An arginine juts from one of the target's helices, offering a binder both a positively charged tip and a long stem to pack against. A valine lies a turn further along, and an aspartate a turn beyond that. The target is a bacterial YdhG-like domain-containing protein, and the binder is a 119-residue nanobody. Every structure and effect described here is a computer prediction, with no binding measured.

The target sequence: MAQPNKTVENDAAVEDCLDRVEPPERQADGRTVAALMARLSGETAHMWGAGIIGFGRYHYRYDSGREGDMCRIGFAPRKAELVFYLAGLDEADFAPLGRHRRGKGCLYIKRLSQIDMAVLERLIVQSIDHMDRIYPR

The starting nanobody: QVQLQESGGGLVQAGGSLRLSCAASGIIGEVLYAAWYRQTPGKQRERIAIIYFGGSTIYVDSVKGRFTISRDDAKNTMYLQMNSLIPEDTAVYYCNLKVLSGGKRTDFWGRGTQVTVSS

A model of the two together, with the target as the first chain:
Amino acid sequence: MAQPNKTVENDAAVEDCLDRVEPPERQADGRTVAALMARLSGETAHMWGAGIIGFGRYHYRYDSGREGDMCRIGFAPRKAELVFYLAGLDEADFAPLGRHRRGKGCLYIKRLSQIDMAVLERLIVQSIDHMDRIYPR
Amino acid sequence: QVQLQESGGGLVQAGGSLRLSCAASGIIGEVLYAAWYRQTPGKQRERIAIIYFGGSTIYVDSVKGRFTISRDDAKNTMYLQMNSLIPEDTAVYYCNLKVLSGGKRTDFWGRGTQVTVSS
């Protein structure tokens, strides 16, 4: 099933996306994550697809021949939760994080107050390290 | 300019201990993590221990429980405590820092220190 309608970088403003996040607590959490990812990655935020705030870029090519670009790390502030797109992590990495869900390859956090921020920062750095190793710049 | 200098290597008998040190100078920017690698002749350099800026550590299975990585941020120095050494631990050990500065993440490496474990 290959539907090539994938997440792609677009020209929408990240600040406009963050300004629309509700409730105010999730907006504040989203701004904290955006600042954290910008600092840890050293990249400027860009919008990808329908609401992903992404940092960095890599090019993929699957065995099927399908290829494209994607952000190296990112998150999306959704209605119920913040959704994180992190790579190169396994179950043991998430154990000390605090209240979260995982599914469909994503990490879901309702509120940053419910997790250990030092652990989240490590997961982000670890994901960036993983991406740098498999997609060298 | 960032410079890393390892020390504490040498010859030790199996079952013994060594503590490696890595002193850093000239750091401009934010240290994201520090790591120890080792390399034996004919093999690729292997990362064996890493400590992230938040203090969390990860080890490869072959050294877990025997080696401990740590940092003293006031001295810009990291350490590798190596206990219960076995001949298979013989290698050149390198320290590594990943530093974020000016929007770039850069690896810095020491010159390495030889550890030889005799049986």
């Amino acid at each position: 099933m290959a539907q090539p309608n994938k997440t792609v970088e677009n020209d929408a403003a990240v600040e406009d996306c963050l300004d629309r996040v509700e409730p105010p607590e999730r907006q504040a959490d989203g701004r904290t994550v955006a600042a954290l990812m910008a600092r840890l990655s050293g990249e400027t935020a860009h919008m990808w697809g329908a609401g992903i705030i992404g940092f960095g870029r890599y090019h993929y090519r699957y065995d099927s021949g399908r290829e494209g670009d994607m952000c190296r790390i990112g998150f999306a502030p959704r209605k119920a939760e913040l959704v994180f797109y992190l790579a190169g992590l396994d179950e043991a990495d998430f154990a000390p994080l605090g209240r979260h869900r995982r599914g469909k390859g994503c990490l879901y956090i309702k509120r940053l107050s419910q997790i250990d921020m030092a652990v989240l920062e490590r997961l982000i750095v670890q994901s960036i390290d993983h991406m740098d190793r498999i997609y060298p710049r | 300019q960032v410079q890393l200098q390892e020390s504490g290597g040498g010859l030790v008998q199996a079952g013994g201990s060594l503590r490696l040190s890595c002193a850093a100078s000239g750091i401009i920017g934010e240290v994201l993590y520090a790591a120890w690698y080792r390399q034996t002749p004919g093999k690729q350099r292997e990362r064996i221990a890493i400590i992230y800026f938040g203090g969390s550590t990860i080890y490869v299975d072959s050294v877990k429980g025997r080696f401990t990585i740590s940092r003293d941020d006031a001295k810009n120095t990291m350490y590798l405590q190596m206990n219960s050494l076995i001949p298979e631990d013989t290698a050149v050990y390198y320290c590594n820092l990943k530093v974020l500065s000016g929007g770039k993440r850069t690896d810095f490496w020491g010159r390495g220190t030889q550890v030889t474990v005799s049986s």

Residues are numbered sequentially along each chain, without an antibody numbering scheme. In the starting model, the nanobody's CDR1 and CDR2 loops lie along the helix carrying that arginine, Arg122, and its neighbors Val125, Gln126 and Asp129. CDR3 reaches a second patch around the target's Arg39 to Ser41. Each variant makes one change to the current lead, which at first is the starting design.

The first variant is S56R, in CDR2, where the binder's small serine packs against the target's Arg122. The change is expected to reduce affinity sharply. No reliable binding arrangement emerges, probably because it puts a long, positive side chain beside another of the same charge.

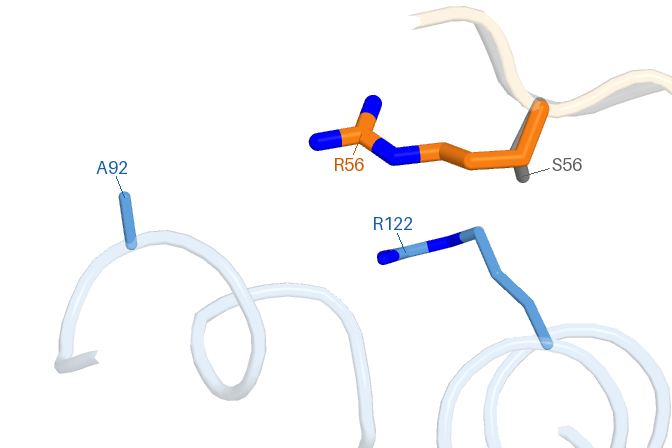
S56R near the target's Ala92 and Arg122, with the variant laid onto the earlier pose, the old side chain in gray, the new one in orange and target residues in blue. These views use one predicted model apiece and draw its polar contacts as dashes; some don't hold up in repeat predictions, and the text doesn't count them.

In CDR1, E30D shortens the glutamate that forms a salt bridge with the target's Arg39. This is expected to enhance affinity, and the variant becomes the current lead.

Asp30 itself keeps no stable contact with the target, and the binder's framework residue Arg47 loses both its salt bridge to Asp129 and its proximity to the like-charged Arg133. Meanwhile the binder's Tyr33 gains packing on Val125, Ile58 on Arg122 and Leu100 on Ser41. Releasing the tether to Arg39 may let the nanobody settle more comfortably, though that is only an inference.

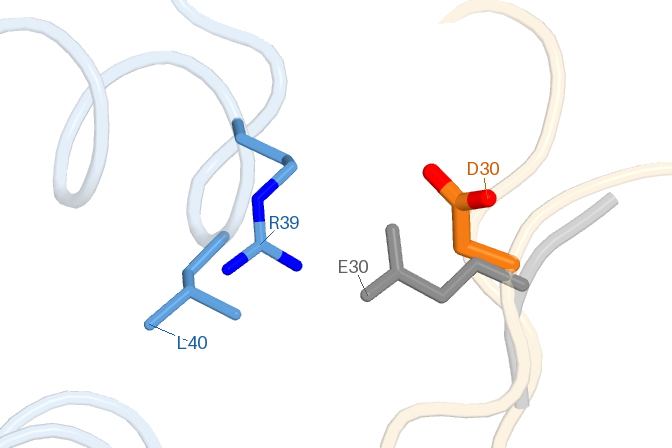
E30D with the target's Arg39 and Leu40.

With Asp30 in place, the binder's Leu100 in CDR3 rests on the target's Ser41 and Gly42, where a helix gives way to a loop. L100W replaces it with tryptophan. Predicted affinity falls steeply, and the complex has no convincing pose. Such small target residues leave the binder close to the backbone, perhaps with too little room for a double ring.

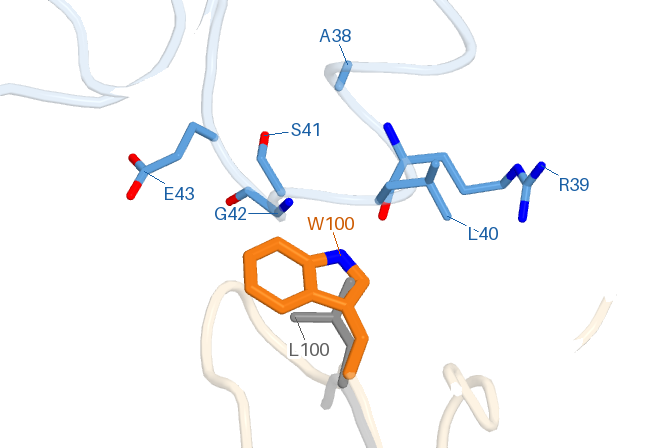
L100W laid onto the earlier pose, beside the target's stretch from Ala38 to Glu43.

L100F puts a single hydrophobic ring in place of the same leucine over Ser41 and Gly42. A large loss of affinity is expected here too, again without a dependable pose. Phenylalanine preserves the greasy character, which suggests that shape matters: a flat, rigid ring may not fit where a branched chain does.

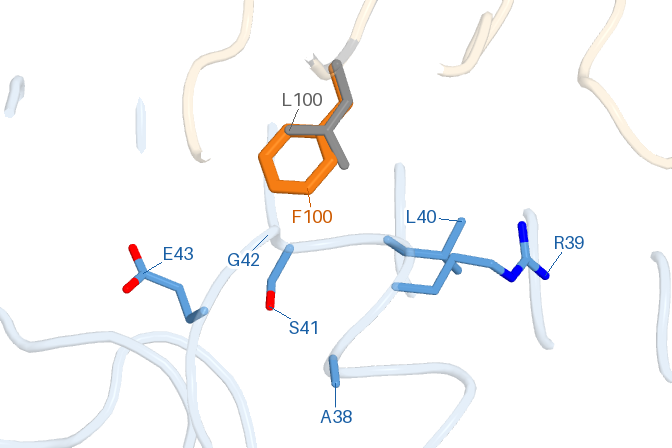
L100F laid onto the earlier pose, with target residues Ala38 through Glu43.

L100H tries a smaller, polar ring against that serine and glycine. The prediction is for much weaker binding, and the nanobody cannot be placed with confidence. Aromatic rings of differing size and polarity have now behaved alike, strengthening the case that this spot dislikes their shape.

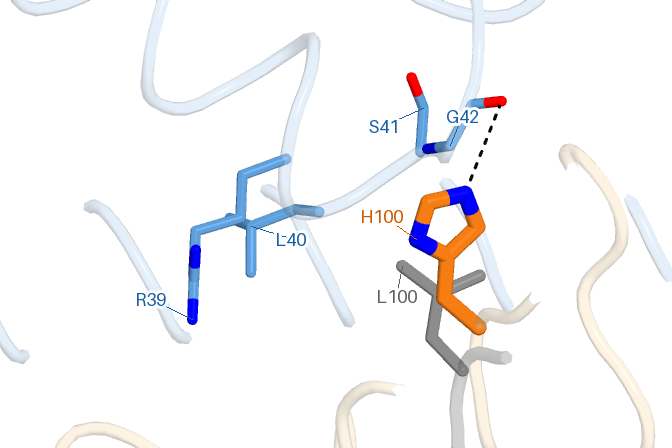
L100H with the target's Arg39, Leu40, Ser41 and Gly42.

L100P exchanges the leucine on Ser41 and Gly42 for compact, nonaromatic proline. It is expected to reduce affinity, though less severely than the aromatics.

Pro100 packs on the target's Leu40 instead. The binder's Leu32 gains contact with Leu40 and Val125, and Arg47 recovers its salt bridge to Asp129. However, Ser56 and Ile58 come off Arg122, and the binder's Arg105 loses its hydrogen bond to the Ser41 backbone. Proline seems small enough to fit, but its constrained backbone may unsettle CDR3 and the contacts beyond it. Leucine stays.

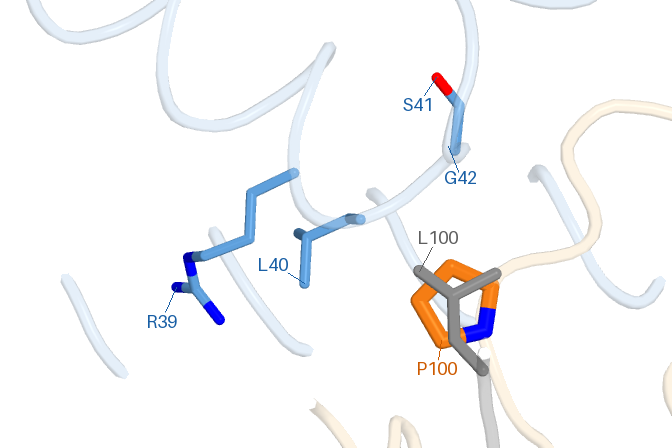
L100P beside target residues Arg39 through Gly42.

Back in CDR2, F53N replaces a phenylalanine that only grazes the target's Glu121. The computed affinity goes down. Asparagine could in principle donate a hydrogen bond to the glutamate, but it too merely brushes it. Arg47 returns to Asp129 and the nearby Arg133, while the binder loses the packing of Ser56 and Ile58 on Arg122 and of Leu100 on Ser41. The new side chain apparently earns nothing to offset those losses.

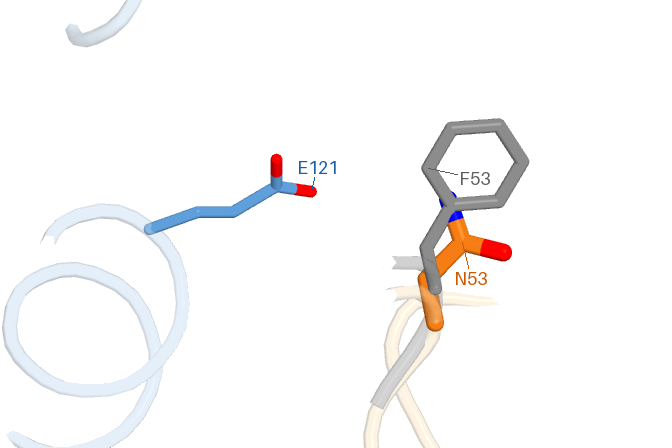
F53N and the target's Glu121.

Next door, the binder's Tyr52 spreads across the target's Arg122, Val125 and Gln126, and Y52H swaps it for histidine. Binding is expected to weaken greatly, with no trustworthy pose remaining. A smaller, more polar ring probably cannot cover the valine and the stems of its neighbors as tyrosine does.

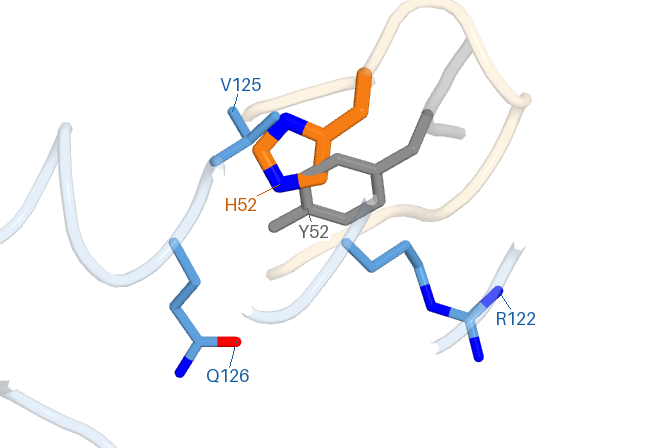
Y52H with the target's Arg122, Val125 and Gln126.

The binder's Tyr33, in CDR1, packs on the target's Val125 and Asp129 and also hydrogen-bonds to that aspartate. Y33R offers a positive charge in its place. The expected result is a steep drop in affinity, and the model finds no settled arrangement. Arginine could pair with an aspartate, but its flexible chain is likely a poor substitute for a ring lying on valine.

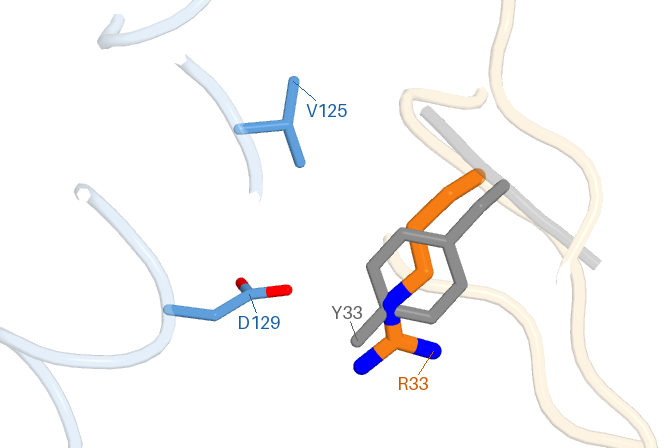
Y33R with the target's Val125 and Asp129.

Y33N replaces the same tyrosine on Val125 and Asp129 with a short, neutral amide. This is expected to reduce affinity, although less than arginine does. The nanobody adopts a different pose, in which Asn33 has no lasting target contact. Both substitutions suggest that hydrogen-bonding ability is insufficient without tyrosine's reach and packing surface.

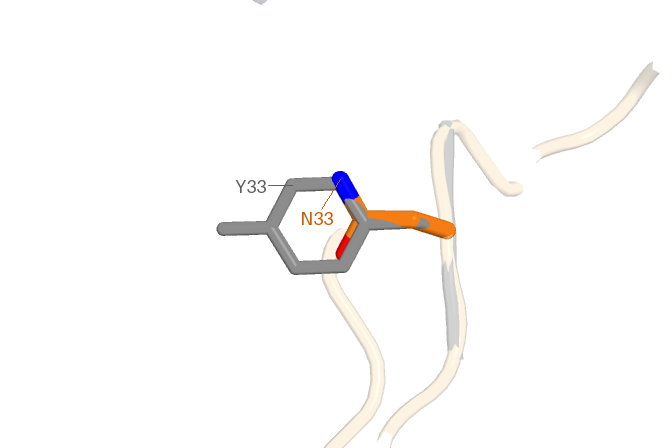
Y33N with the old binder laid onto the new pose, where no target residue is close enough to be drawn.

L32G removes the side chain of a CDR1 leucine that, in the current lead, only skims the target's Leu40 and Val125. Modelled affinity drops heavily, and no clear pose survives. Such light contacts hardly explain the size of the effect. Leucine may help shape the loop that presents Tyr33, which glycine would leave more flexible.

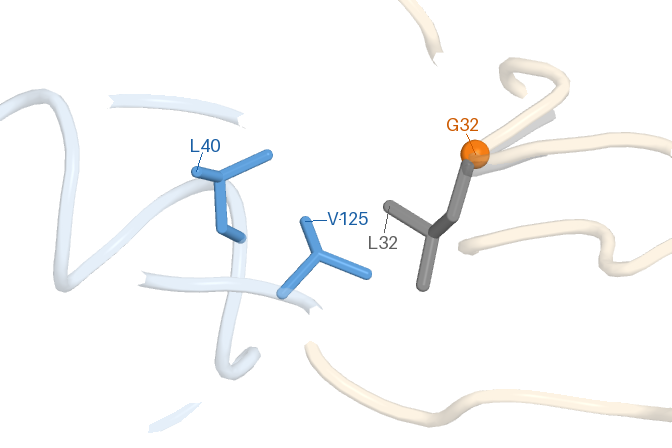
L32G laid onto the earlier pose, with the target's Leu40 and Val125.

G54K adds a lysine to CDR2, where the binder's glycine sits at the fringe of the target's Ala118 and Glu121. The variant is expected to bind far more weakly, and its placement is unreliable. Despite the nearby negative charge, there may be no room for a long side chain, or the loop may need a backbone shape that glycine adopts most easily.

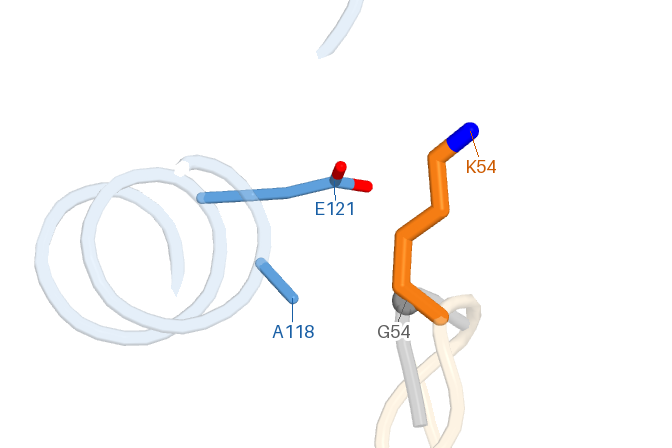
G54K with the target's Ala118 and Glu121.

In CDR3, K98Y replaces a lysine that makes only glancing contact with the target's Asp129. A large reduction in affinity is predicted. Tyr98 does form a hydrogen bond to the target's Asp132, but the pose shifts and the binder's Ile58 leaves Arg122. The bond apparently cannot repay that disturbance, and removing a positive charge near these aspartates may add to the cost.

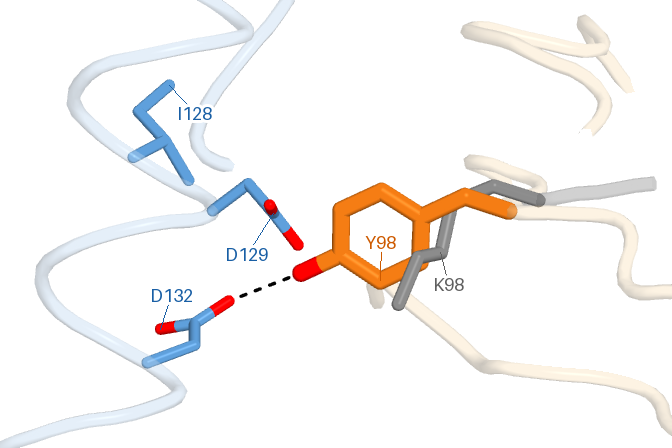
K98Y with the target's Ile128, Asp129 and Asp132.

F53S returns to the phenylalanine at the edge of the target's Glu121, this time with serine. The change is expected to enhance affinity substantially, and it joins E30D in the current lead.

Ser53 hydrogen-bonds to Glu121, and so does the backbone of the binder's Gly54. Over in CDR1, Leu32 now packs on the target's Leu40. Asparagine made no such bond, so polarity alone is not the explanation. Serine's short side chain probably places its hydroxyl well while letting the glutamate approach the loop's backbone.

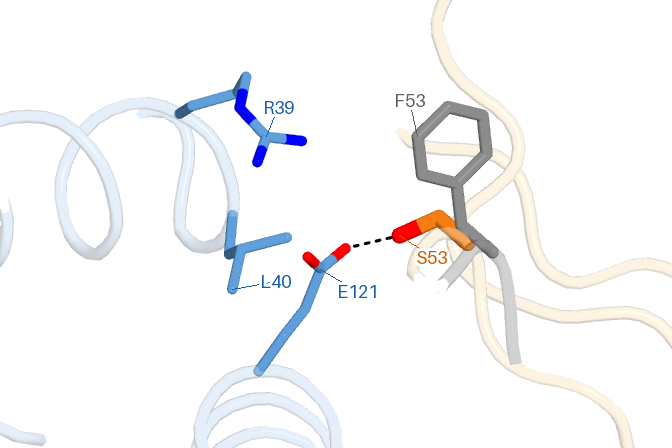
F53S with the target's Glu121, Arg39 and Leu40.

On this new background, Y52V substitutes valine for the tyrosine spanning the target's Arg122, Val125 and Gln126. Expected affinity is much lower, and no credible pose is found. Valine is hydrophobic but short. Together with the histidine result, this suggests that the position needs a broad side chain able to bridge neighboring turns of the helix.

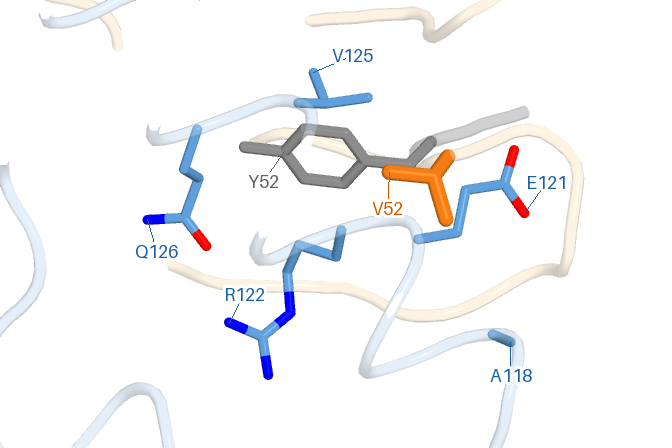
Y52V with the target's Ala118, Glu121, Arg122, Val125 and Gln126.

The best design overall carries E30D and F53S. It has a confidently modelled interface and is predicted to bind much more strongly than the starting nanobody.

Its sequence: QVQLQESGGGLVQAGGSLRLSCAASGIIGDVLYAAWYRQTPGKQRERIAIIYSGGSTIYVDSVKGRFTISRDDAKNTMYLQMNSLIPEDTAVYYCNLKVLSGGKRTDFWGRGTQVTVSS

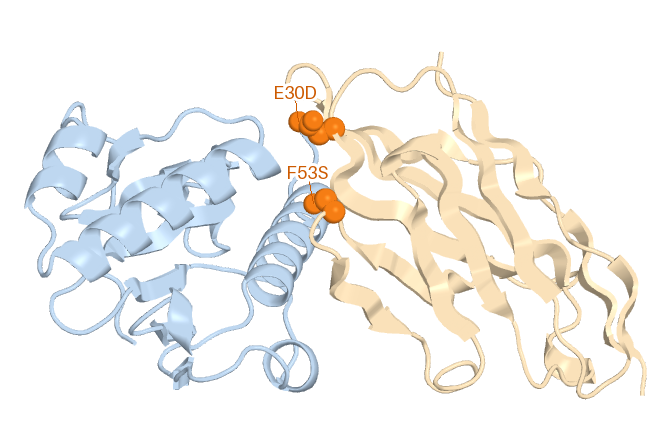
The whole final complex, with the target in pale blue, the binder in pale orange and the side chains that differ from the start as orange spheres.

Against this target, the predictions favor broad aromatic cover along the helix from Arg122 to Asp129. The binder's Tyr52 lies across Arg122, Val125 and Gln126, while Tyr33 combines packing on Val125 with a hydrogen bond to Asp129. Around the target's Glu121 and Arg122 they favor a compact CDR2: Ser53 and the Gly54 backbone bond to the glutamate, Ser56 bonds to and packs on the arginine, and Ile58 adds further packing.

At the second patch, the models prefer the binder's leucines, with Leu32 on Leu40 and Leu100 on Ser41 and Gly42. The binder's Arg105 links the two regions by bonding to the Ser41 backbone, packing on Ile128 and pairing with Asp132. It also sits near the like-charged Arg137, and no variant tests its contribution.

The predictions argue against aromatic rings or proline at binder position 100, long positive side chains at 54 and 56, glycine at 32, tyrosine at 98, and trading away Tyr33 or Tyr52. They also caution against prizing any single polar contact. Aspartate at 30 is preferred despite giving up a salt bridge, whereas every variant that pulls Ile58 off Arg122 is expected to bind more weakly.